# Nanobody variants against an Enterobacteriaceae ATPase

A lone arginine is the only charged residue in a site of hydrophobic and polar strands and loops on the target, an ATPase from Enterobacteriaceae. The sequence used may be a single domain of the protein. All structures and binding effects here are computed, and none is measured.

Target sequence: MHQSGSVSLCRSAISVLVATALYSPIALASTVEYGETVDGVGLEKDIQLVYGTANNTKINPGGEQHIKEFGVSSNTEINGGYQYIEMNGTAEYSVLNDGYQIVQMGGAVNQTTLNNGVLQVYGARLAP

Starting nanobody: QVQLVETGGGLVQPGGSLRLSCTASGFRFEDSFMNWVRQAPGKGLEWLSGIFPFGSETYYADSVKGRFTISRDNAKNTLYLQMNSLQPDDTAVYFCAKNPYNEDVIVIGLDGIGYWGQGTQVTVSS

This is the structural model for those sequences.
Amino acid sequence: MHQSGSVSLCRSAISVLVATALYSPIALASTVEYGETVDGVGLEKDIQLVYGTANNTKINPGGEQHIKEFGVSSNTEINGGYQYIEMNGTAEYSVLNDGYQIVQMGGAVNQTTLNNGVLQVYGARLAP
Amino acid sequence: QVQLVETGGGLVQPGGSLRLSCTASGFRFEDSFMNWVRQAPGKGLEWLSGIFPFGSETYYADSVKGRFTISRDNAKNTLYLQMNSLQPDDTAVYFCAKNPYNEDVIVIGLDGIGYWGQGTQVTVSS
Repeated sequence: MHQSGSVSLCRSAISVLVATALYSPIALASTVEYGETVDGVGLEKDIQLVYGTANNTKINPGGEQHIKEFGVSSNTEINGGYQYIEMNGTAEYSVLNDGYQIVQMGGAVNQTTLNNGVLQVYGARLAP
Repeated sequence: QVQLVETGGGLVQPGGSLRLSCTASGFRFEDSFMNWVRQAPGKGLEWLSGIFPFGSETYYADSVKGRFTISRDNAKNTLYLQMNSLQPDDTAVYFCAKNPYNEDVIVIGLDGIGYWGQGTQVTVSS
């Protein structure tokens, strides 16, 4: 297999990745579990999956925050990268300075400030 | 064809208030994402605020959040902008604007706008 980042022999058996050609990297994902709260996480080249609550997250270029069903993010600063709000997920008081806020069908946003970047809202005509 | 006509501009003293109106015709107003945008003298366009179909959600630029309120009256096909605590830096031509119809996605901000009104002048001066 050619590898932009090579090494994905078997990821689960070997947690160690060896890369010679830079390949599509396996993004490191962390999960905020149901009932868990995290605060002040910075995201660069990694993914946060939010089933619980994430406060004061900074999404920088290469970072992604995915607000899952019943997950909540508050006061997220998007300075590049992506915030996805999935069905029944909620983002409150986000500030979009660059990058993307993407509200998928059934997702909810409240009080987003748009300074720059791209805010996309899907399925808005179908939401009550 | 889409028509957007702004009214309510004028001269106001610093600290004062104005309410702008935009009467819409030629499309299903209640189904449209509507916007206010301004252009100060010698400056580019600045997106200020947007409101979802049926008025369910509103969005603001940081420069006007807390001072300006967007609202709509779908029975009158009219979009409003209540402007409070006006300062000289708010002097601009104010435009009512409409996104094109798209049942799949609404793009919020200047990039989402497809139709513009003629504008109304607001001047904040002693």

Numbering is sequential along each chain and follows no antibody scheme. In the starting design, CDR3 residues Asp104, Ile106 and Ile108 form backbone-to-backbone hydrogen bonds with target Gly123, Val121 and Leu119, respectively. CDR2 adds packing, and the framework meets the target from Gln111 to Leu114. Each trial mutates the baseline, meaning the best design so far.

## 1. E30S and D111E

E30S removes an acid from CDR1, and D111E lengthens one in CDR3. Neither original residue touches the target steadily. The double mutant is predicted to be a far stronger binder than the starting design and becomes the baseline.

Ser30 makes no steady contact either, while Glu111 just grazes target Val118. So light a touch hardly explains the gain, and neither mutation can be credited alone.

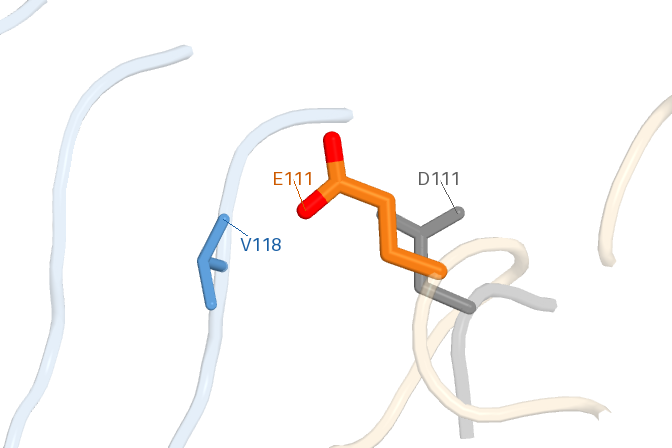
D111E beside target Val118, with the old side chain in gray, the new one in orange and the target in blue. Dashes in these pictures mark polar contacts in a single prediction; the discussion ignores those that don't recur across predictions.

## 2. E57F

E57F puts an aromatic ring in place of CDR2 Glu57, which has no steady target contact. Against the baseline, the variant is modelled to bind far more weakly, and it is dropped.

No reliable pose emerges, and the contacts do not explain the loss. Target Arg125 lies in the vicinity, so the glutamate may offer a loose electrostatic attraction.

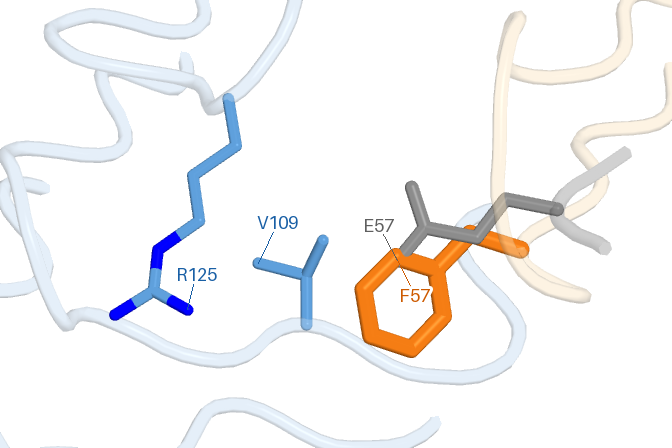
E57F with target Val109 and Arg125.

## 3. D104K

D104K reverses the charge of CDR3 Asp104, whose backbone bonds to that of target Gly123. According to the model, this probably lowers affinity sharply, so Asp104 stays.

The variant cannot be placed on the target with confidence. Lysine could form the same backbone bond, which suggests that aspartate's charge or its effect on loop shape matters.

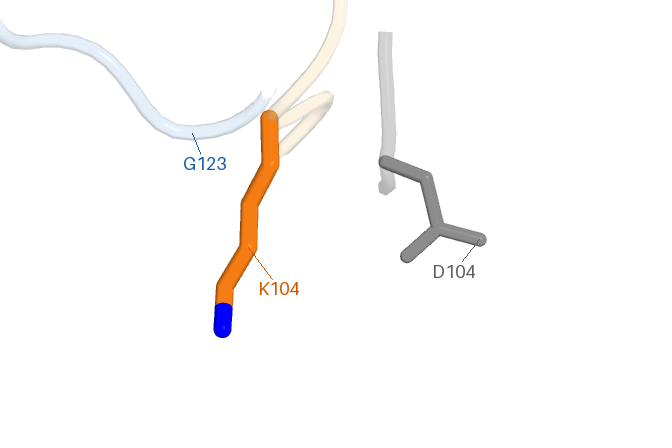
D104K with target Gly123.

## 4. Y59Q and V105D

Y59Q replaces a CDR2 ring resting on target Thr112 and Leu119, while V105D puts an acid where CDR3 valine meets target Gln120 and Tyr122. With both in place, predicted binding is far weaker than for the baseline, and neither is kept.

The bound arrangement is uncertain. Both mutations make packing surfaces more polar, and either could be responsible.

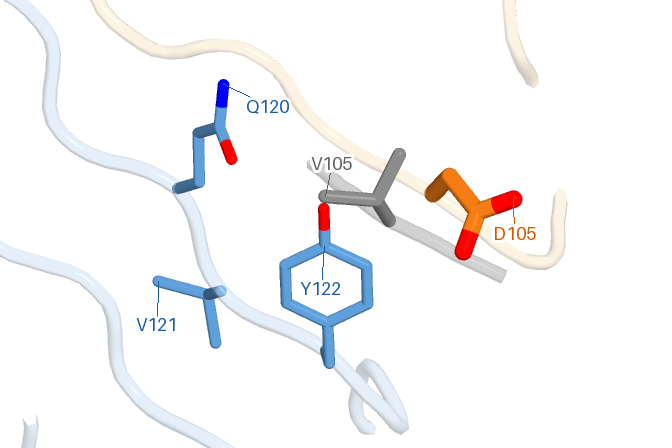
V105D with target Gln120, Val121 and Tyr122, the variant overlaid on the baseline pose.

## 5. D104Y

D104Y trades the small acid whose backbone pairs with target Gly123 for a large, neutral ring. The result is a large loss of predicted affinity, and the baseline stands.

There is no dependable pose to inspect. Since lysine and tyrosine both fare badly, charge reversal alone is an unlikely explanation. The position may need a short side chain, an acidic one, or both.

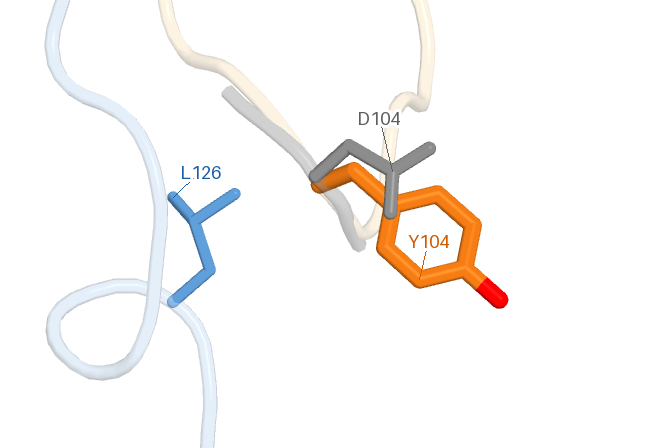
D104Y with target Leu126.

## 6. E57I and V105F

E57I makes a CDR2 position without steady contacts hydrophobic, and V105F enlarges the residue lying against target Gln120 and Tyr122. This variant is computed to be a much weaker binder than the baseline and is set aside.

Its contacts cannot be assigned reliably. Phenylalanine may crowd the target strand, but trial 2 suggests that losing Glu57 could be enough.

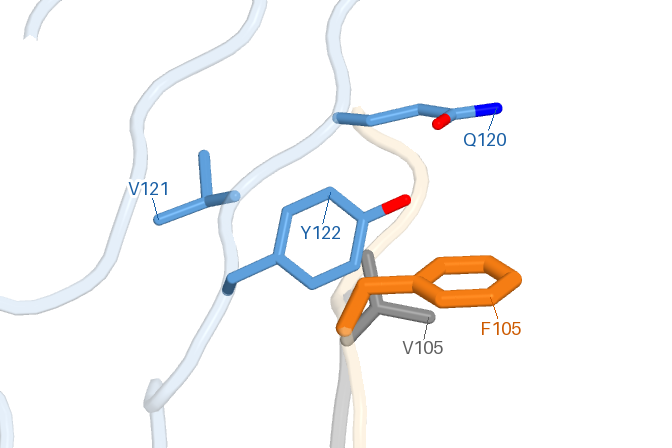
V105F with target Gln120, Val121 and Tyr122.

## 7. F52Q and I106N

F52Q and I106N introduce amides. CDR2 Phe52 rests on target Val121, while CDR3 Ile106 pairs with that valine's backbone and touches target Ala124. Compared with the baseline, the variant is expected to bind much more weakly, so both original residues remain.

The model settles on no clear pose. The two hydrophobic side chains plausibly cover one nonpolar patch together, although their effects are not separated here.

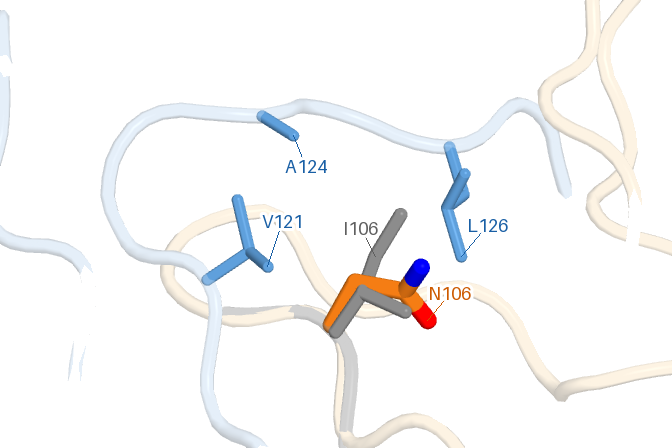
I106N with target Val121, Ala124 and Leu126.

## 8. F54E

F54E substitutes an acid for a CDR2 ring that lies on target Leu126, Ala127 and Pro128. The model indicates a probable steep drop in affinity, and Phe54 is retained.

No trustworthy complex results. A carboxylate is costly to remove from water and likely suits this nonpolar end of the target chain poorly.

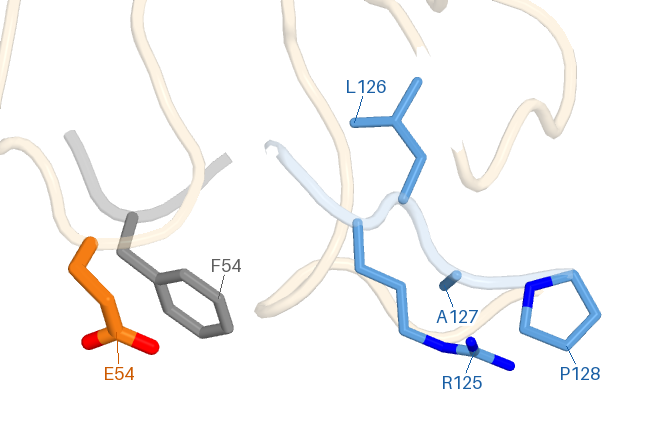
F54E with target Arg125, Leu126, Ala127 and Pro128.

## 9. E57V

E57V gives the binder a small, branched side chain in place of Glu57, which lacks a steady partner on the target. With valine there, modelled binding is far weaker than for the baseline, which is unchanged.

The pose is unresolved. Valine is much smaller than phenylalanine, so bulk alone seems not to be the problem at this position.

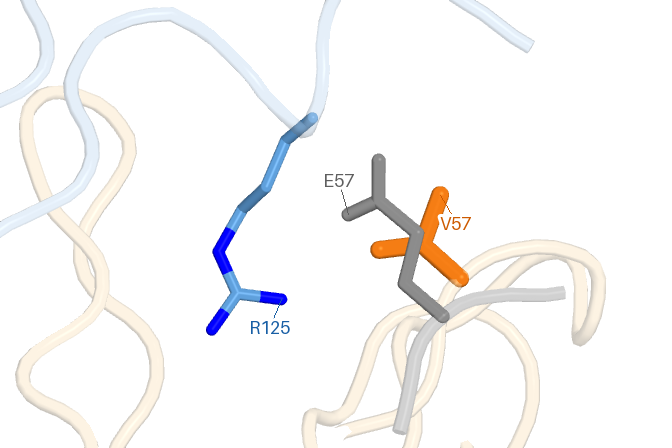
E57V with target Arg125.

## 10. E57N

E57N replaces the same glutamate, still without steady contacts, with a polar but neutral residue. Predicted affinity falls heavily, and Glu57 stays.

Again no pose is reliable. Aromatic, aliphatic and polar replacements all remove the negative charge, which points to an electrostatic role, though no contact confirms it.

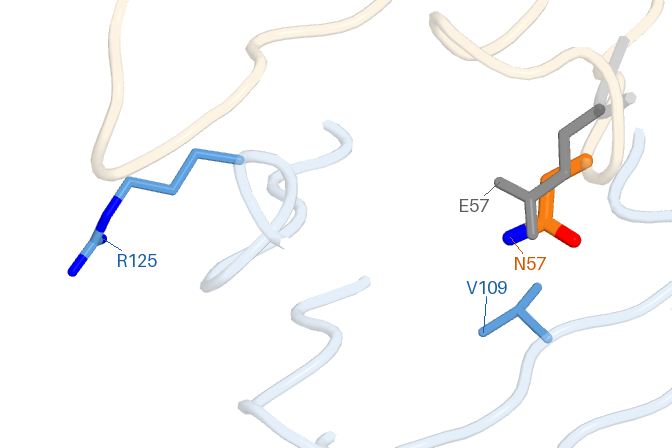
E57N with target Val109 and Arg125.

## 11. D104K and I106Y

D104K and I106Y alter the CDR3 residues whose backbones pair with target Gly123 and Val121. Ile106 also contacts target Ala124. The variant is predicted to be a far weaker binder than the baseline and is not carried forward.

Its placement is uncertain. D104K causes a large loss by itself, so the trial says little about tyrosine at binder position 106.

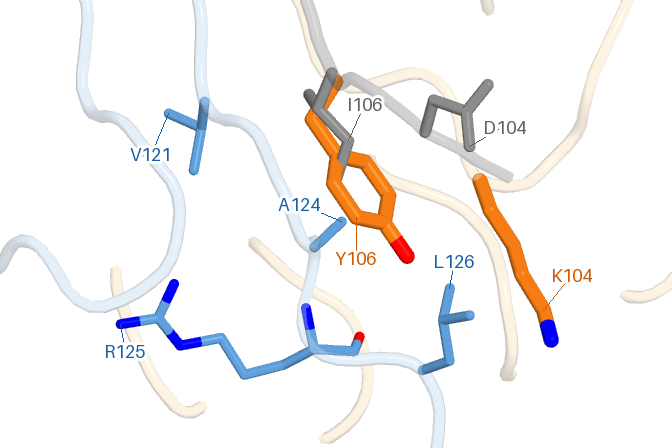
I106Y and D104K with target Val121, Ala124, Arg125 and Leu126, the variant overlaid on the baseline pose.

## 12. R28T

R28T removes a positive charge from CDR1, where Arg28 makes no steady target contact. Relative to the baseline, the variant is computed to bind more tightly, and it becomes the new baseline.

Thr28 has no steady contact either, so direct interactions do not explain the gain. Reduced repulsion from target Arg125 or a shift in CDR1 shape is possible.

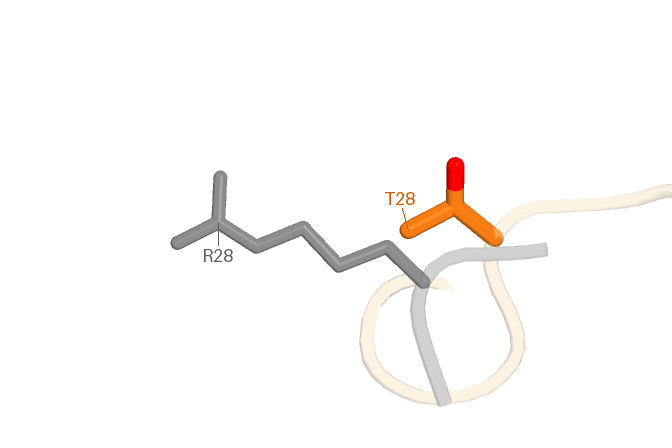
R28T, with no target residue close enough to be drawn.

## 13. I106S

I106S shrinks the CDR3 residue that touches target Ala124 and shares a backbone bond with target Val121. By the model's estimate, this probably reduces affinity greatly, and Ile106 is kept.

Ser106 preserves the backbone bond but loses the packing. Binder Ile108 also loses contact with target Leu114, as does binder Glu111 with target Val118. The isoleucine side chain therefore appears to help seat a longer stretch of CDR3.

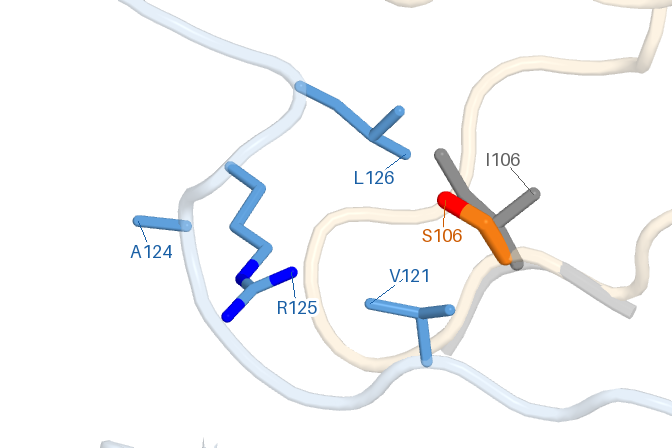
I106S with target Val121, Ala124, Arg125 and Leu126.

## 14. F52V and Y59N

F52V and Y59N remove two CDR2 rings: Phe52 covers target Val121 and Ala124, and Tyr59 lies against target Thr112 and Leu119. With these mutations, binding is expected to be much weaker than for the baseline, so the pair is discarded.

No convincing pose is found. Valine may lack reach, or asparagine may be too polar beside the target leucine.

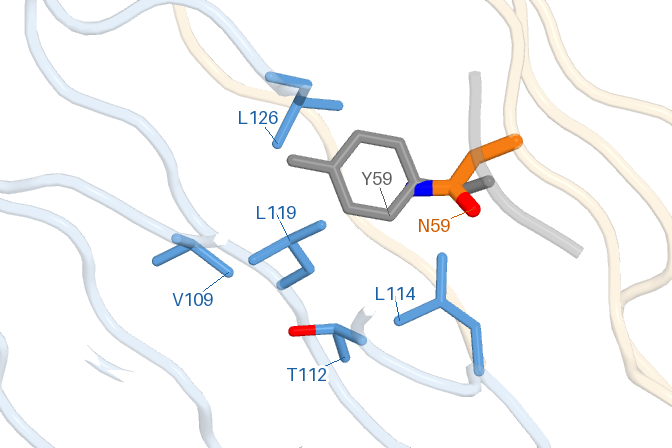
Y59N with target Val109, Thr112, Leu114, Leu119 and Leu126.

## 15. Y59L

Y59L exchanges the ring on target Thr112 and Leu119 for a smaller aliphatic side chain. The mutation brings a large gain in predicted affinity and joins the baseline.

Leu59 keeps both contacts, while framework Asp62 gains packing against target Thr113 and Asn115 and a hydrogen bond to the latter. Leucine may preserve the nonpolar contact while letting the framework settle closer. Glutamine and asparagine lack that nonpolar character, though neither is tested alone.

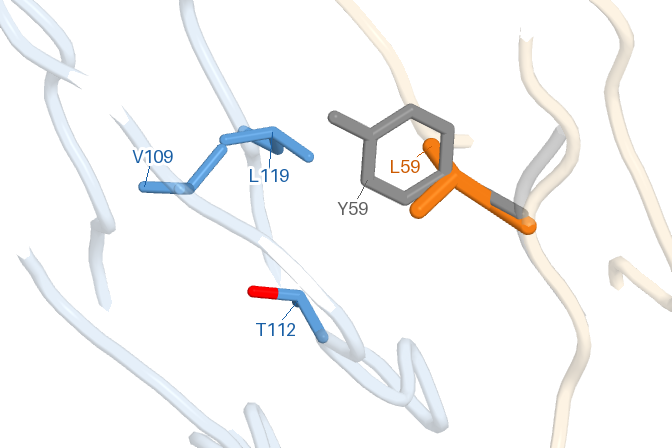
Y59L with target Val109, Thr112 and Leu119.

## 16. N102E

N102E puts a longer, acidic side chain at CDR3 Asn102, which has a backbone hydrogen bond with target Arg125. The variant is modelled as a much weaker binder than the baseline, and Asn102 remains.

Glu102 only brushes the arginine. Binder Tyr101 loses its packing on that residue, and binder Lys65 its packing on target Thr113. Local fit seems to matter more here than an opposite charge.

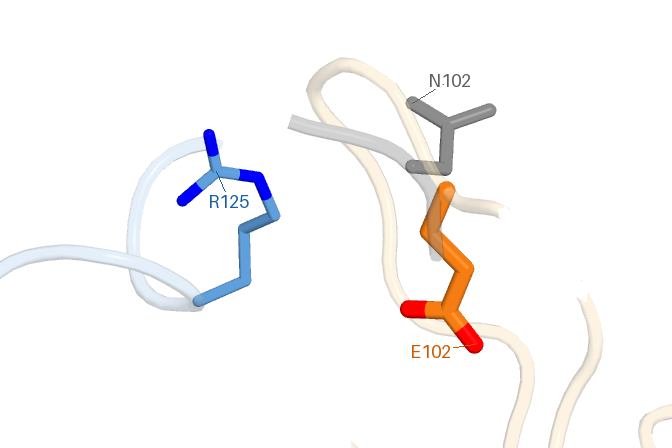
N102E with target Arg125.

## The best design and what the target favors

The best design is that of trial 15, carrying R28T, E30S, Y59L and D111E. It is predicted to bind far more strongly than the start, with a confidently modelled interface.

Final nanobody: QVQLVETGGGLVQPGGSLRLSCTASGFTFSDSFMNWVRQAPGKGLEWLSGIFPFGSETLYADSVKGRFTISRDNAKNTLYLQMNSLQPDDTAVYFCAKNPYNEDVIVIGLEGIGYWGQGTQVTVSS

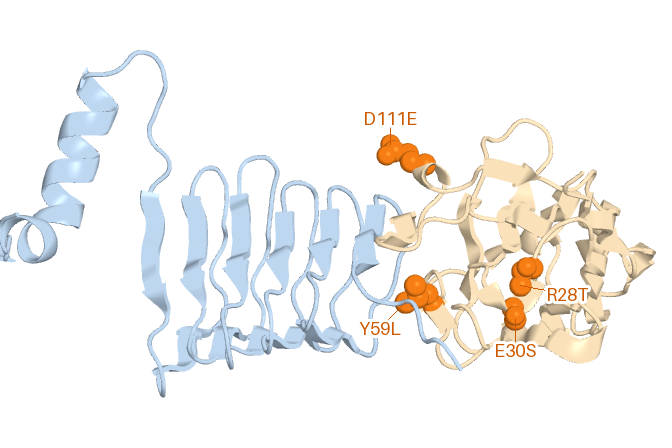
The final complex, with the target in pale blue, the binder in pale orange and side chains that differ from the start as orange spheres.

The predictions favor a CDR3 whose positions 104, 106 and 108 pair with the target backbone from Leu119 to Gly123. Side chains still matter there: aspartate is preferred at 104 and hydrophobic isoleucine at 106. Binder Val105 lies on target Gln120 and Tyr122, while binder Asp31, Tyr101 and Asn102 engage target Arg125.

In CDR2, they favor nonpolar packing from phenylalanine at 54, leucine over tyrosine at 59 and probably phenylalanine at 52, although 52 and 105 are changed only alongside other positions. Framework Trp47, Tyr60, Asp62 and Lys65 hold the target loop from Thr113 to Asn115. In CDR1, threonine is preferred to arginine at 28, and Ser30 is supported only together with CDR3 Glu111, which rests on target Val118.

The predictions argue against glutamate at binder positions 54 and 102, long or bulky residues at 104 and a small polar residue at 106. They also disfavor every tested replacement of Glu57, so a residue without steady contacts is not necessarily free to change.